The binder, a nanobody, covers a patch of a HicB family protein from Desulforhabdus where hydrophobic strands and a helix tryptophan lie among glycine-rich and acidic loops.

Target sequence: MFALYQPDGGIFGVGETIEAARADAAEWLDGGLDEANRAEISSPDRHDTGNKLYIRECTERLAAAIRKEAGTVVFDINDKGMLDLVEVID

Starting nanobody: EVQLQASGGGLVQAGGSLRLSCAASGRTDGIDVMAWFRQAPGKEREFVTAIKWSSGRTSYTDSVKGRFTISRDNAKNTVYLEMNSLKPEDTAVYYCATYVYDEDYPGDRNFFKRYWGQGTQVTVSS

Folding the sequences together gives this model.
């Protein structure tokens, strides 16, 4: 699973591929697919910071929590360099 | 923008207690969640606890359950972290954070922006 996200913001899209994550995010971004296409592809070793958009591999449980949309999703990068679910605050 | 001011850190012996405070100011009407994170030397920042602003519902990471209590004072836009039975492994810089709904994004997907306060040092000696 991949997530298109902002480190100090939200997760805008999730998908089984990078392109699926961009397509999902495009529905929620003001700049649509043009903005989604500008997201930088990240890797396990990279620190993502600030207001930029990134695509990073994420766990399936994080993607499922985003699709449910049932509260504030707290996420973080785990020890494998993946975005993972920390908590859902409902 | 929201500004956060954290305070209450210090040096304490194992088994001791501390109370941290985090006051929110600025545009506070969109606050959805307030949370505490911590970062120990040489470690990644980790989630500690959070409180849902509207309901008062709380969540805790497992290592602090039964020892730490988050609470809020709505009138003061302030959250507190009461830390009891402190252990040396609780030594860290503690950061408060707030999650504010981003009203620019429509629909069912809950979007937020996260704002960070300055850290406050907690040191627990054995």
């Amino acid at each position: 699973m991949f997530a298109l996200y902002q480190p100090d913001g939200g997760i805008f899209g999730v998908g089984e591929t990078i392109e699926a994550a961009r397509a999902d995010a495009a529905e929620w971004l003001d700049g649509g697919l043009d903005e989604a296409n500008r997201a930088e592809i990240s890797s396990p070793d990279r620190h993502d910071t600030g207001n930029k958009l990134y695509i990073r591999e994420c766990t399936e449980r994080l993607a499922a929590a985003i699709r449910k949309e049932a509260g504030t999703v707290v996420f973080d990068i785990n020890d494998k360099g993946m975005l993972d679910l920390v908590e859902v605050i409902d | 923008e929201v500004q956060l001011q954290a305070s209450g850190g210090g040096l304490v012996q194992a088994g001791g207690s501390l109370r941290l405070s985090c006051a929110a100011s600025g545009r506070t009407d969109g606050i959805d969640v307030m949370a505490w994170f911590r970062q120990a030397p040489g470690k990644e920042r980790e989630f500690v606890t959070a409180i849902k602003w509207s309901s008062g519902r709380t969540s805790y990471t497992d290592s602090v359950k039964g020892r730490f209590t988050i609470s809020r004072d709505n009138a003061k836009n302030t959250v507190y972290l009461e830390m009891n039975s402190l252990k040396p492994e609780d030594t860290a810089v503690y950061y408060c954070a707030t999650y504010v709904y981003d009203e620019d994004y429509p629909g069912d997907r809950n979007f937020f922006k996260r704002y960070w306060g300055q850290g406050t040092q907690v040191t627990v000696s054995s």

Residues are numbered sequentially along each chain, not by an antibody scheme. At the start, CDR2 lies against target Glu87, Ile89 and Asp90, while CDR3 reaches target Asp8, Phe12, Trp28 and Glu69. Every structure and binding outcome here comes from computation rather than experiment. Each design is made from, and compared with, the best so far, called the incumbent.

Would a design with R57N and G107K bind the target better or worse than the starting nanobody?

Prediction: Better, so it becomes the incumbent. In CDR2, Asn57 keeps the arginine's contact with target Asp90 and adds a hydrogen bond to its backbone. In CDR3, Gly107 only grazes target Trp28, and Lys107 finds no lasting partner. The new bond may help, but the two effects cannot be separated.

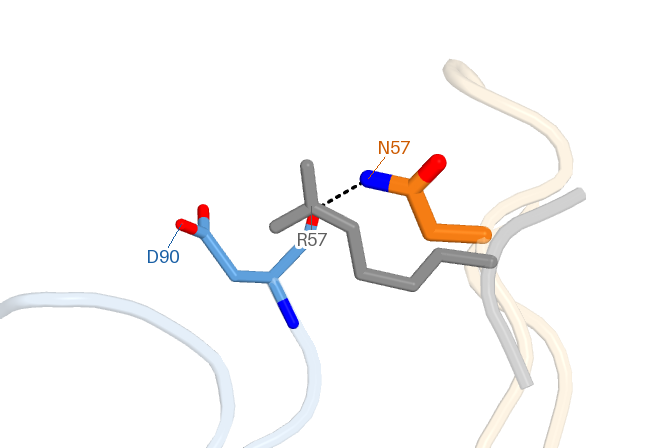
R57N beside target Asp90, with the old side chain gray, the new one orange and target residues blue. Only one of the repeated predictions is pictured each time, with dashes for its possible hydrogen bonds; a bond that most other predictions lack is treated as absent in the text.

Would you expect N57T and R114H to destabilise the complex?

Prediction: Yes, it is likely destabilised. Thr57 lets go of target Asp90. In CDR3, His114 keeps a backbone hydrogen bond with target Asp8 and reaches Gly9 and Phe75, but loses arginine's salt bridge to Asp8 and its bond to the Pro7 backbone. Binder Trp116 also loses its bond to Asp8.

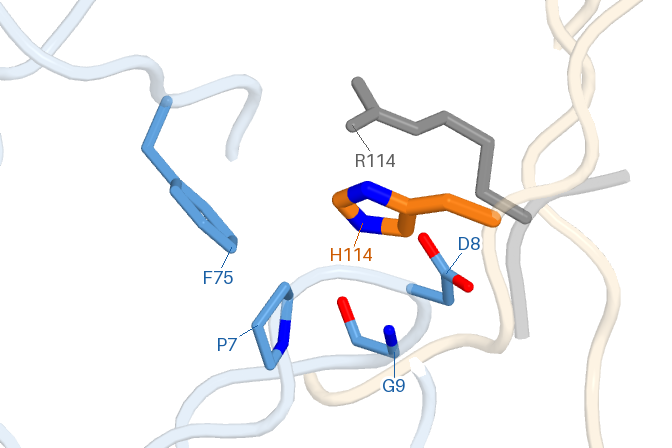
R114H with target Pro7, Asp8, Gly9 and Phe75.

Could K52Y and P106I cost the binder some of its grip?

Prediction: Yes, the modelled grip loosens greatly. In the incumbent, CDR2's Lys52 hydrogen-bonds to target Thr72 and rests against Ile89 and Asp90, while CDR3's Pro106 meets target Trp28. The variant cannot be placed reliably, so its contacts are unknown.

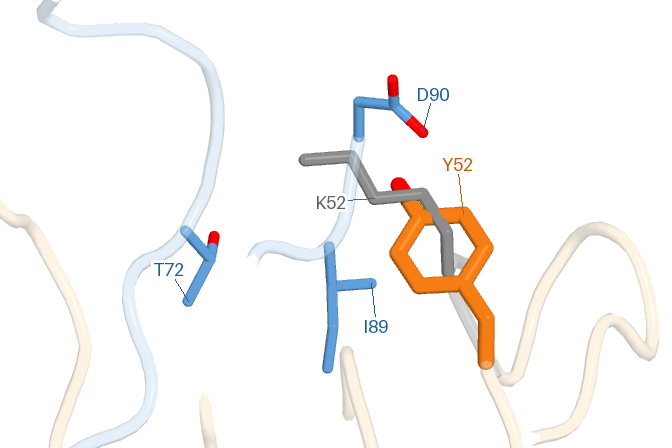
K52Y with target Thr72, Ile89 and Asp90.

Is it true that a design with K52Y and R109K binds more poorly than the incumbent?

Prediction: Yes, computed binding is far weaker. CDR3's Arg109 forms salt bridges with target Asp24 and Glu69, bonds to the Phe12 backbone and leans on Trp28. Lysine keeps the charge but may not span so many partners, though no dependable structure emerges to check. K52Y, shared with the previous design, is equally suspect.

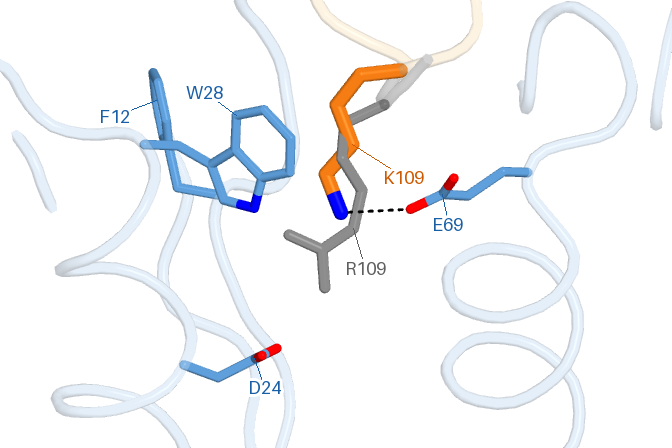
R109K with target Phe12, Asp24, Trp28 and Glu69.

Would a design carrying N57R and N110T bind the target better or worse than the incumbent?

Prediction: Worse. Arg57 keeps the bond to the backbone of target Asp90 and even adds a salt bridge, while CDR3's Thr110 gives up only a faint contact with target Gly71. These contacts do not explain the decline.

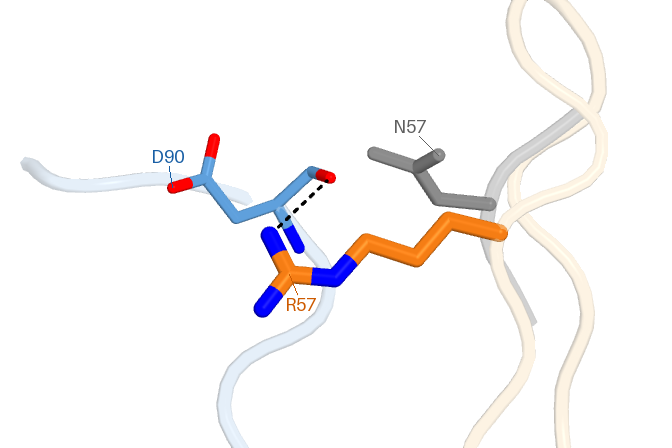
N57R beside target Asp90.

Should Y99I and R109G be expected to make the complex less stable?

Prediction: Yes, stability likely falls. CDR3's Tyr99 covers target Thr72 and Val74, whereas the smaller isoleucine reaches only Thr72. Gly109 has no side chain to maintain arginine's salt bridges and merely brushes target Trp28. Binder Ala50, Tyr105 and Pro106 lose contacts too.

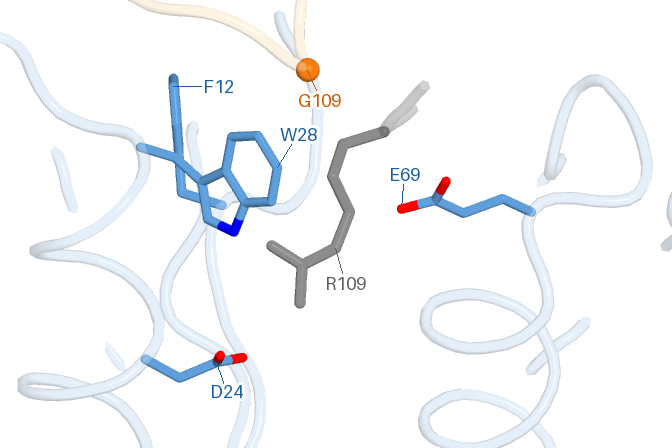
R109G with target Phe12, Asp24, Trp28 and Glu69.

Might D32N and S59L loosen the binder's hold?

Prediction: Yes, the expected hold is much weaker. In the incumbent, CDR1's Asp32 hydrogen-bonds to target Thr72, and CDR2's Ser59 to target Glu87. A leucine side chain cannot make such a bond, but the variant's position on the target is too uncertain to assign a cause.

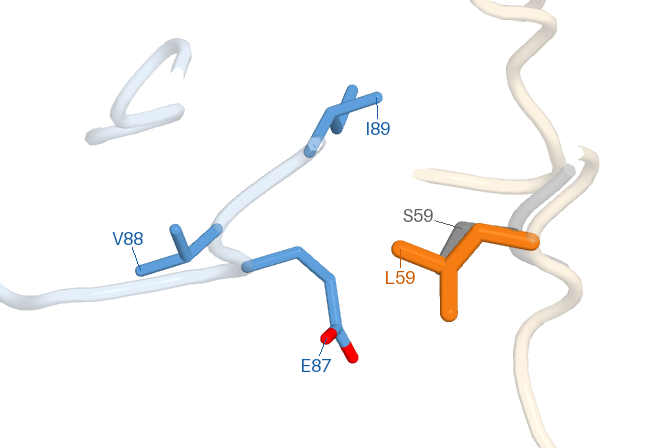
S59L with target Glu87, Val88 and Ile89.

A colleague thinks S59K, Y101P and F112N together weaken binding. Do you agree?

Prediction: No, modelled binding is stronger, and all three carry forward. Lys59 trades the hydrogen bond to target Glu87 for contact with both Glu87 and Ile89, where a long, positive side chain plausibly suits the mix of acid and hydrocarbon. In CDR3, Asn112 hydrogen-bonds to target Thr72, which phenylalanine simply rests against, and position 101 has no settled contact before or after. Framework Phe37 and Phe47 now meet target Val74 as binder Tyr99 leaves it, and Asn57 loses its bond to target Asp90.

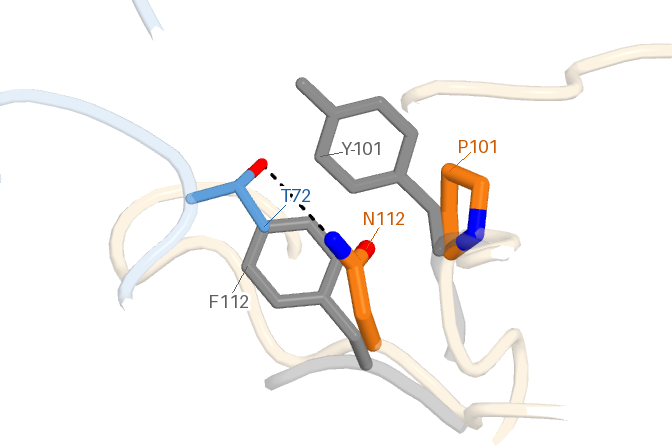
F112N and Y101P, with target Thr72.

Would a design with D104S and F111L bind better or worse than this incumbent?

Prediction: Worse. In CDR3, position 104 skims target Asp30 either way. Phe111 touches target Phe12 and Trp28, whereas leucine touches Gly10 and Phe12. Losing the aromatic contact with Trp28 is a plausible cost, though it is not tested alone.

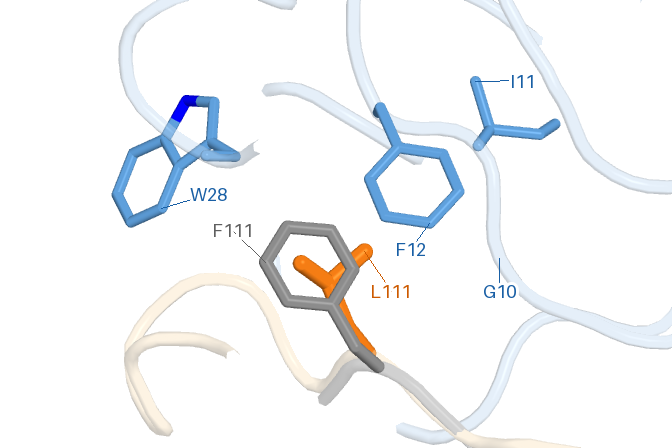
F111L with target Gly10, Ile11, Phe12 and Trp28.

Would you expect Y99I and R114N to destabilise the complex?

Prediction: Yes, likely by a large margin. The incumbent's Tyr99 contacts target Thr72, and its Arg114 holds target Pro7 and Asp8. Short, neutral asparagine cannot reproduce the salt bridge, which may contribute, but no trustworthy arrangement of the complex is found.

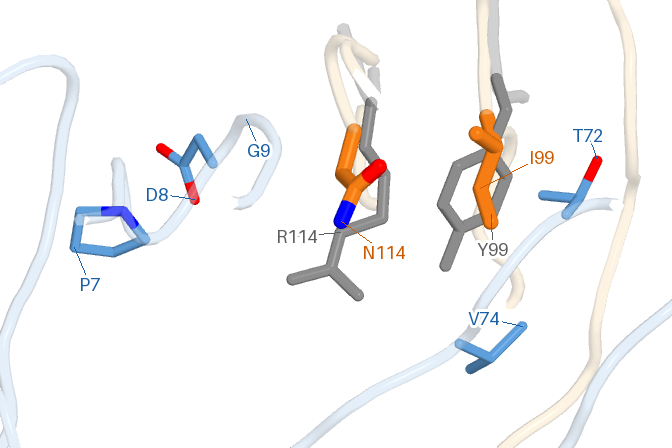
R114N and Y99I with target Pro7, Asp8, Gly9, Thr72 and Val74.

Could D104E and N110Q cost the binder some grip?

Prediction: No, the computed grip tightens, making this the incumbent. The mutated residues do not explain why: Glu104 sits near the like charge of target Glu35, and Gln110 drops faint contacts with target Glu69 and Gly71. The benefit may be indirect, since binder Lys107 now lies against target Trp28 and forms a salt bridge with Asp30, although Asn112 loses its bond to target Thr72.

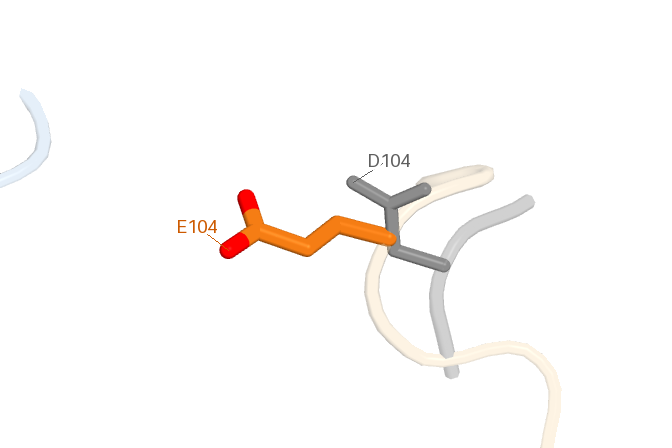
D104E, with no target residue close enough to draw.

Is it true that N57Y, K59H and Y99W give poorer binding than the incumbent?

Prediction: Yes, far poorer in the model. Tyr57, like asparagine, hardly reaches target Asp90. His59 adds a hydrogen bond to target Glu87, and Trp99 extends to target Val74. Yet binder Phe47 loses Val74, Lys107 its salt bridge, and Asn112 its backbone bond with target Gly10. The bulkier rings may win local contacts at the expense of the wider fit.

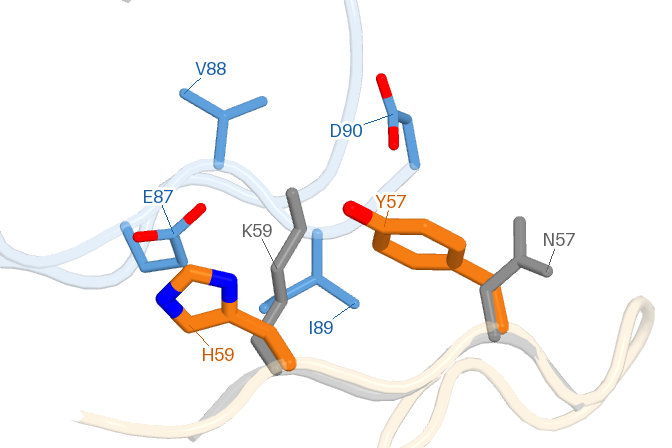
K59H and N57Y with target Glu87, Val88, Ile89 and Asp90.

Would N57R with R114S bind better or worse than the incumbent?

Prediction: Much worse. Binder Asn57 has only a marginal contact with target Asp90 to lose, whereas serine lacks the reach and charge that Arg114 brings to target Asp8. That points tentatively to R114S, with no reliable structure to confirm it.

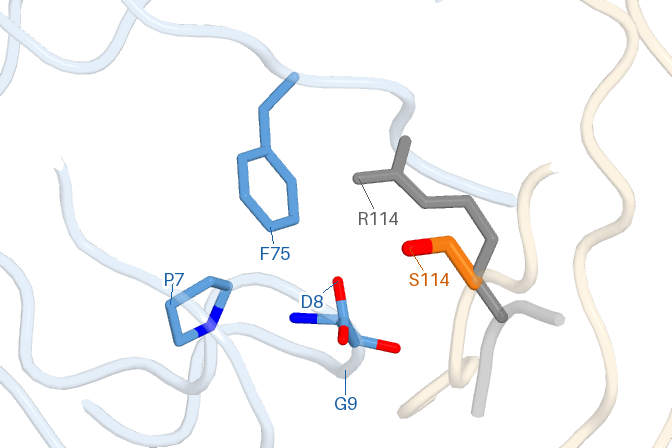
R114S with target Pro7, Asp8, Gly9 and Phe75.

Would restoring two starting residues, through K59S and N112F, destabilise the complex?

Prediction: Yes, expected stability drops sharply. Ser59 regains its hydrogen bond to target Glu87 but leaves Ile89. Phe112 keeps the backbone bond with target Gly10 and touches Thr72. Elsewhere, binder Tyr105 loses a hydrogen bond to target Glu35, and Lys107 leaves target Trp28. At least one of Lys59 and Asn112 therefore seems to matter.

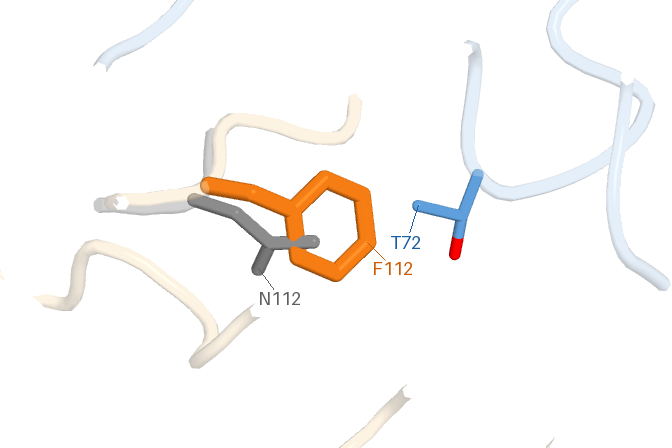
N112F beside target Thr72.

Might V33I, N112P and R114Q loosen the binder's hold?

Prediction: Yes, the modelled hold is far weaker. CDR1's Ile33 meets target Thr72 and Ile89 just as valine does, and Pro112 stays against target Gly10. Gln114 hydrogen-bonds to the target backbone at Pro7 and Gly9 but has no salt bridge to Asp8, and binder Lys107 loses its bridge too. Neutral bonds may be a poor substitute for charge here.

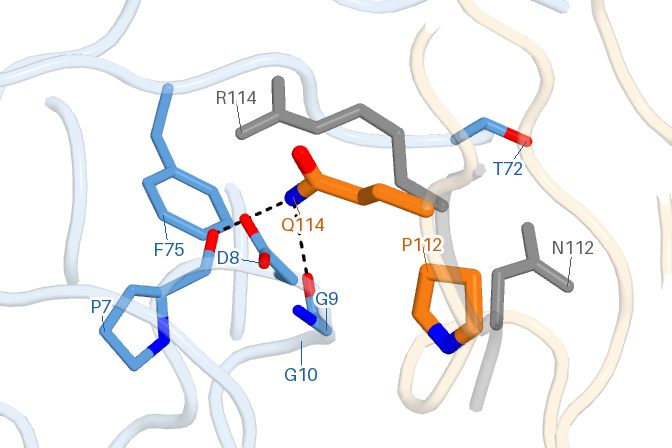
R114Q and N112P with target Pro7 through Gly10, Thr72 and Phe75.

A colleague expects K52E and R109I to weaken binding. Do you share that view?

Prediction: Yes, computed binding is much weaker, and the incumbent stays. Glu52 still touches target Ile89 and Asp90, but brings negative charge beside an acid. Ile109 exchanges target Trp28 and the Glu69 salt bridge for contact with Gly71, and binder Lys107 loses both its partners. Removing positive charge probably suits this acidic surface badly.

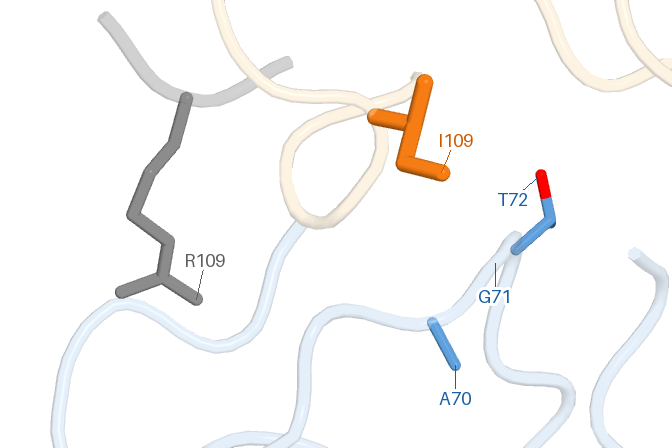
R109I, with the old binder laid onto the new pose, beside target Ala70, Gly71 and Thr72.

The best design overall carries R57N, S59K, Y101P, D104E, G107K, N110Q and F112N. It is predicted to bind far better than the start, with a confidently modelled interface.

Final sequence: EVQLQASGGGLVQAGGSLRLSCAASGRTDGIDVMAWFRQAPGKEREFVTAIKWSSGNTKYTDSVKGRFTISRDNAKNTVYLEMNSLKPEDTAVYYCATYVPDEEYPKDRQFNKRYWGQGTQVTVSS

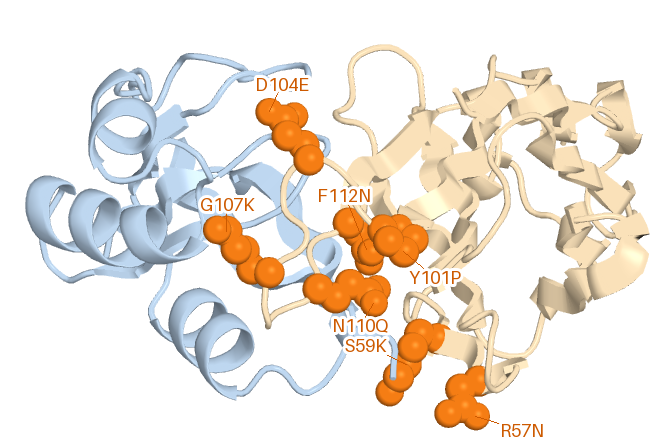
The final complex, with the target pale blue, the binder pale orange and side chains that differ from the start as orange spheres.

The predictions favor long, positive side chains facing the target's acids: binder Arg114 at Asp8, Arg109 at Glu69, Lys107 at Asp30, and Lys52 and Lys59 along the stretch from Glu87 to Asp90. They also favor aromatic cover, with binder Phe111 on target Phe12 and Trp28, Tyr105 on target Phe12 and Leu29, Tyr99 on target Thr72, and Phe37 and Phe47 on target Val74. Binder Asp32 and Trp116 supply hydrogen bonds, and a small, polar Asn112 is preferred in company with Lys59, as is Glu104 with Gln110.

They disfavor replacing binder Arg114, Arg109, Lys52 or Tyr99, since every design that does so fares worse, though always with other mutations present. They also caution against pursuing one extra hydrogen bond or bulky contact without checking that the rest of the interface holds.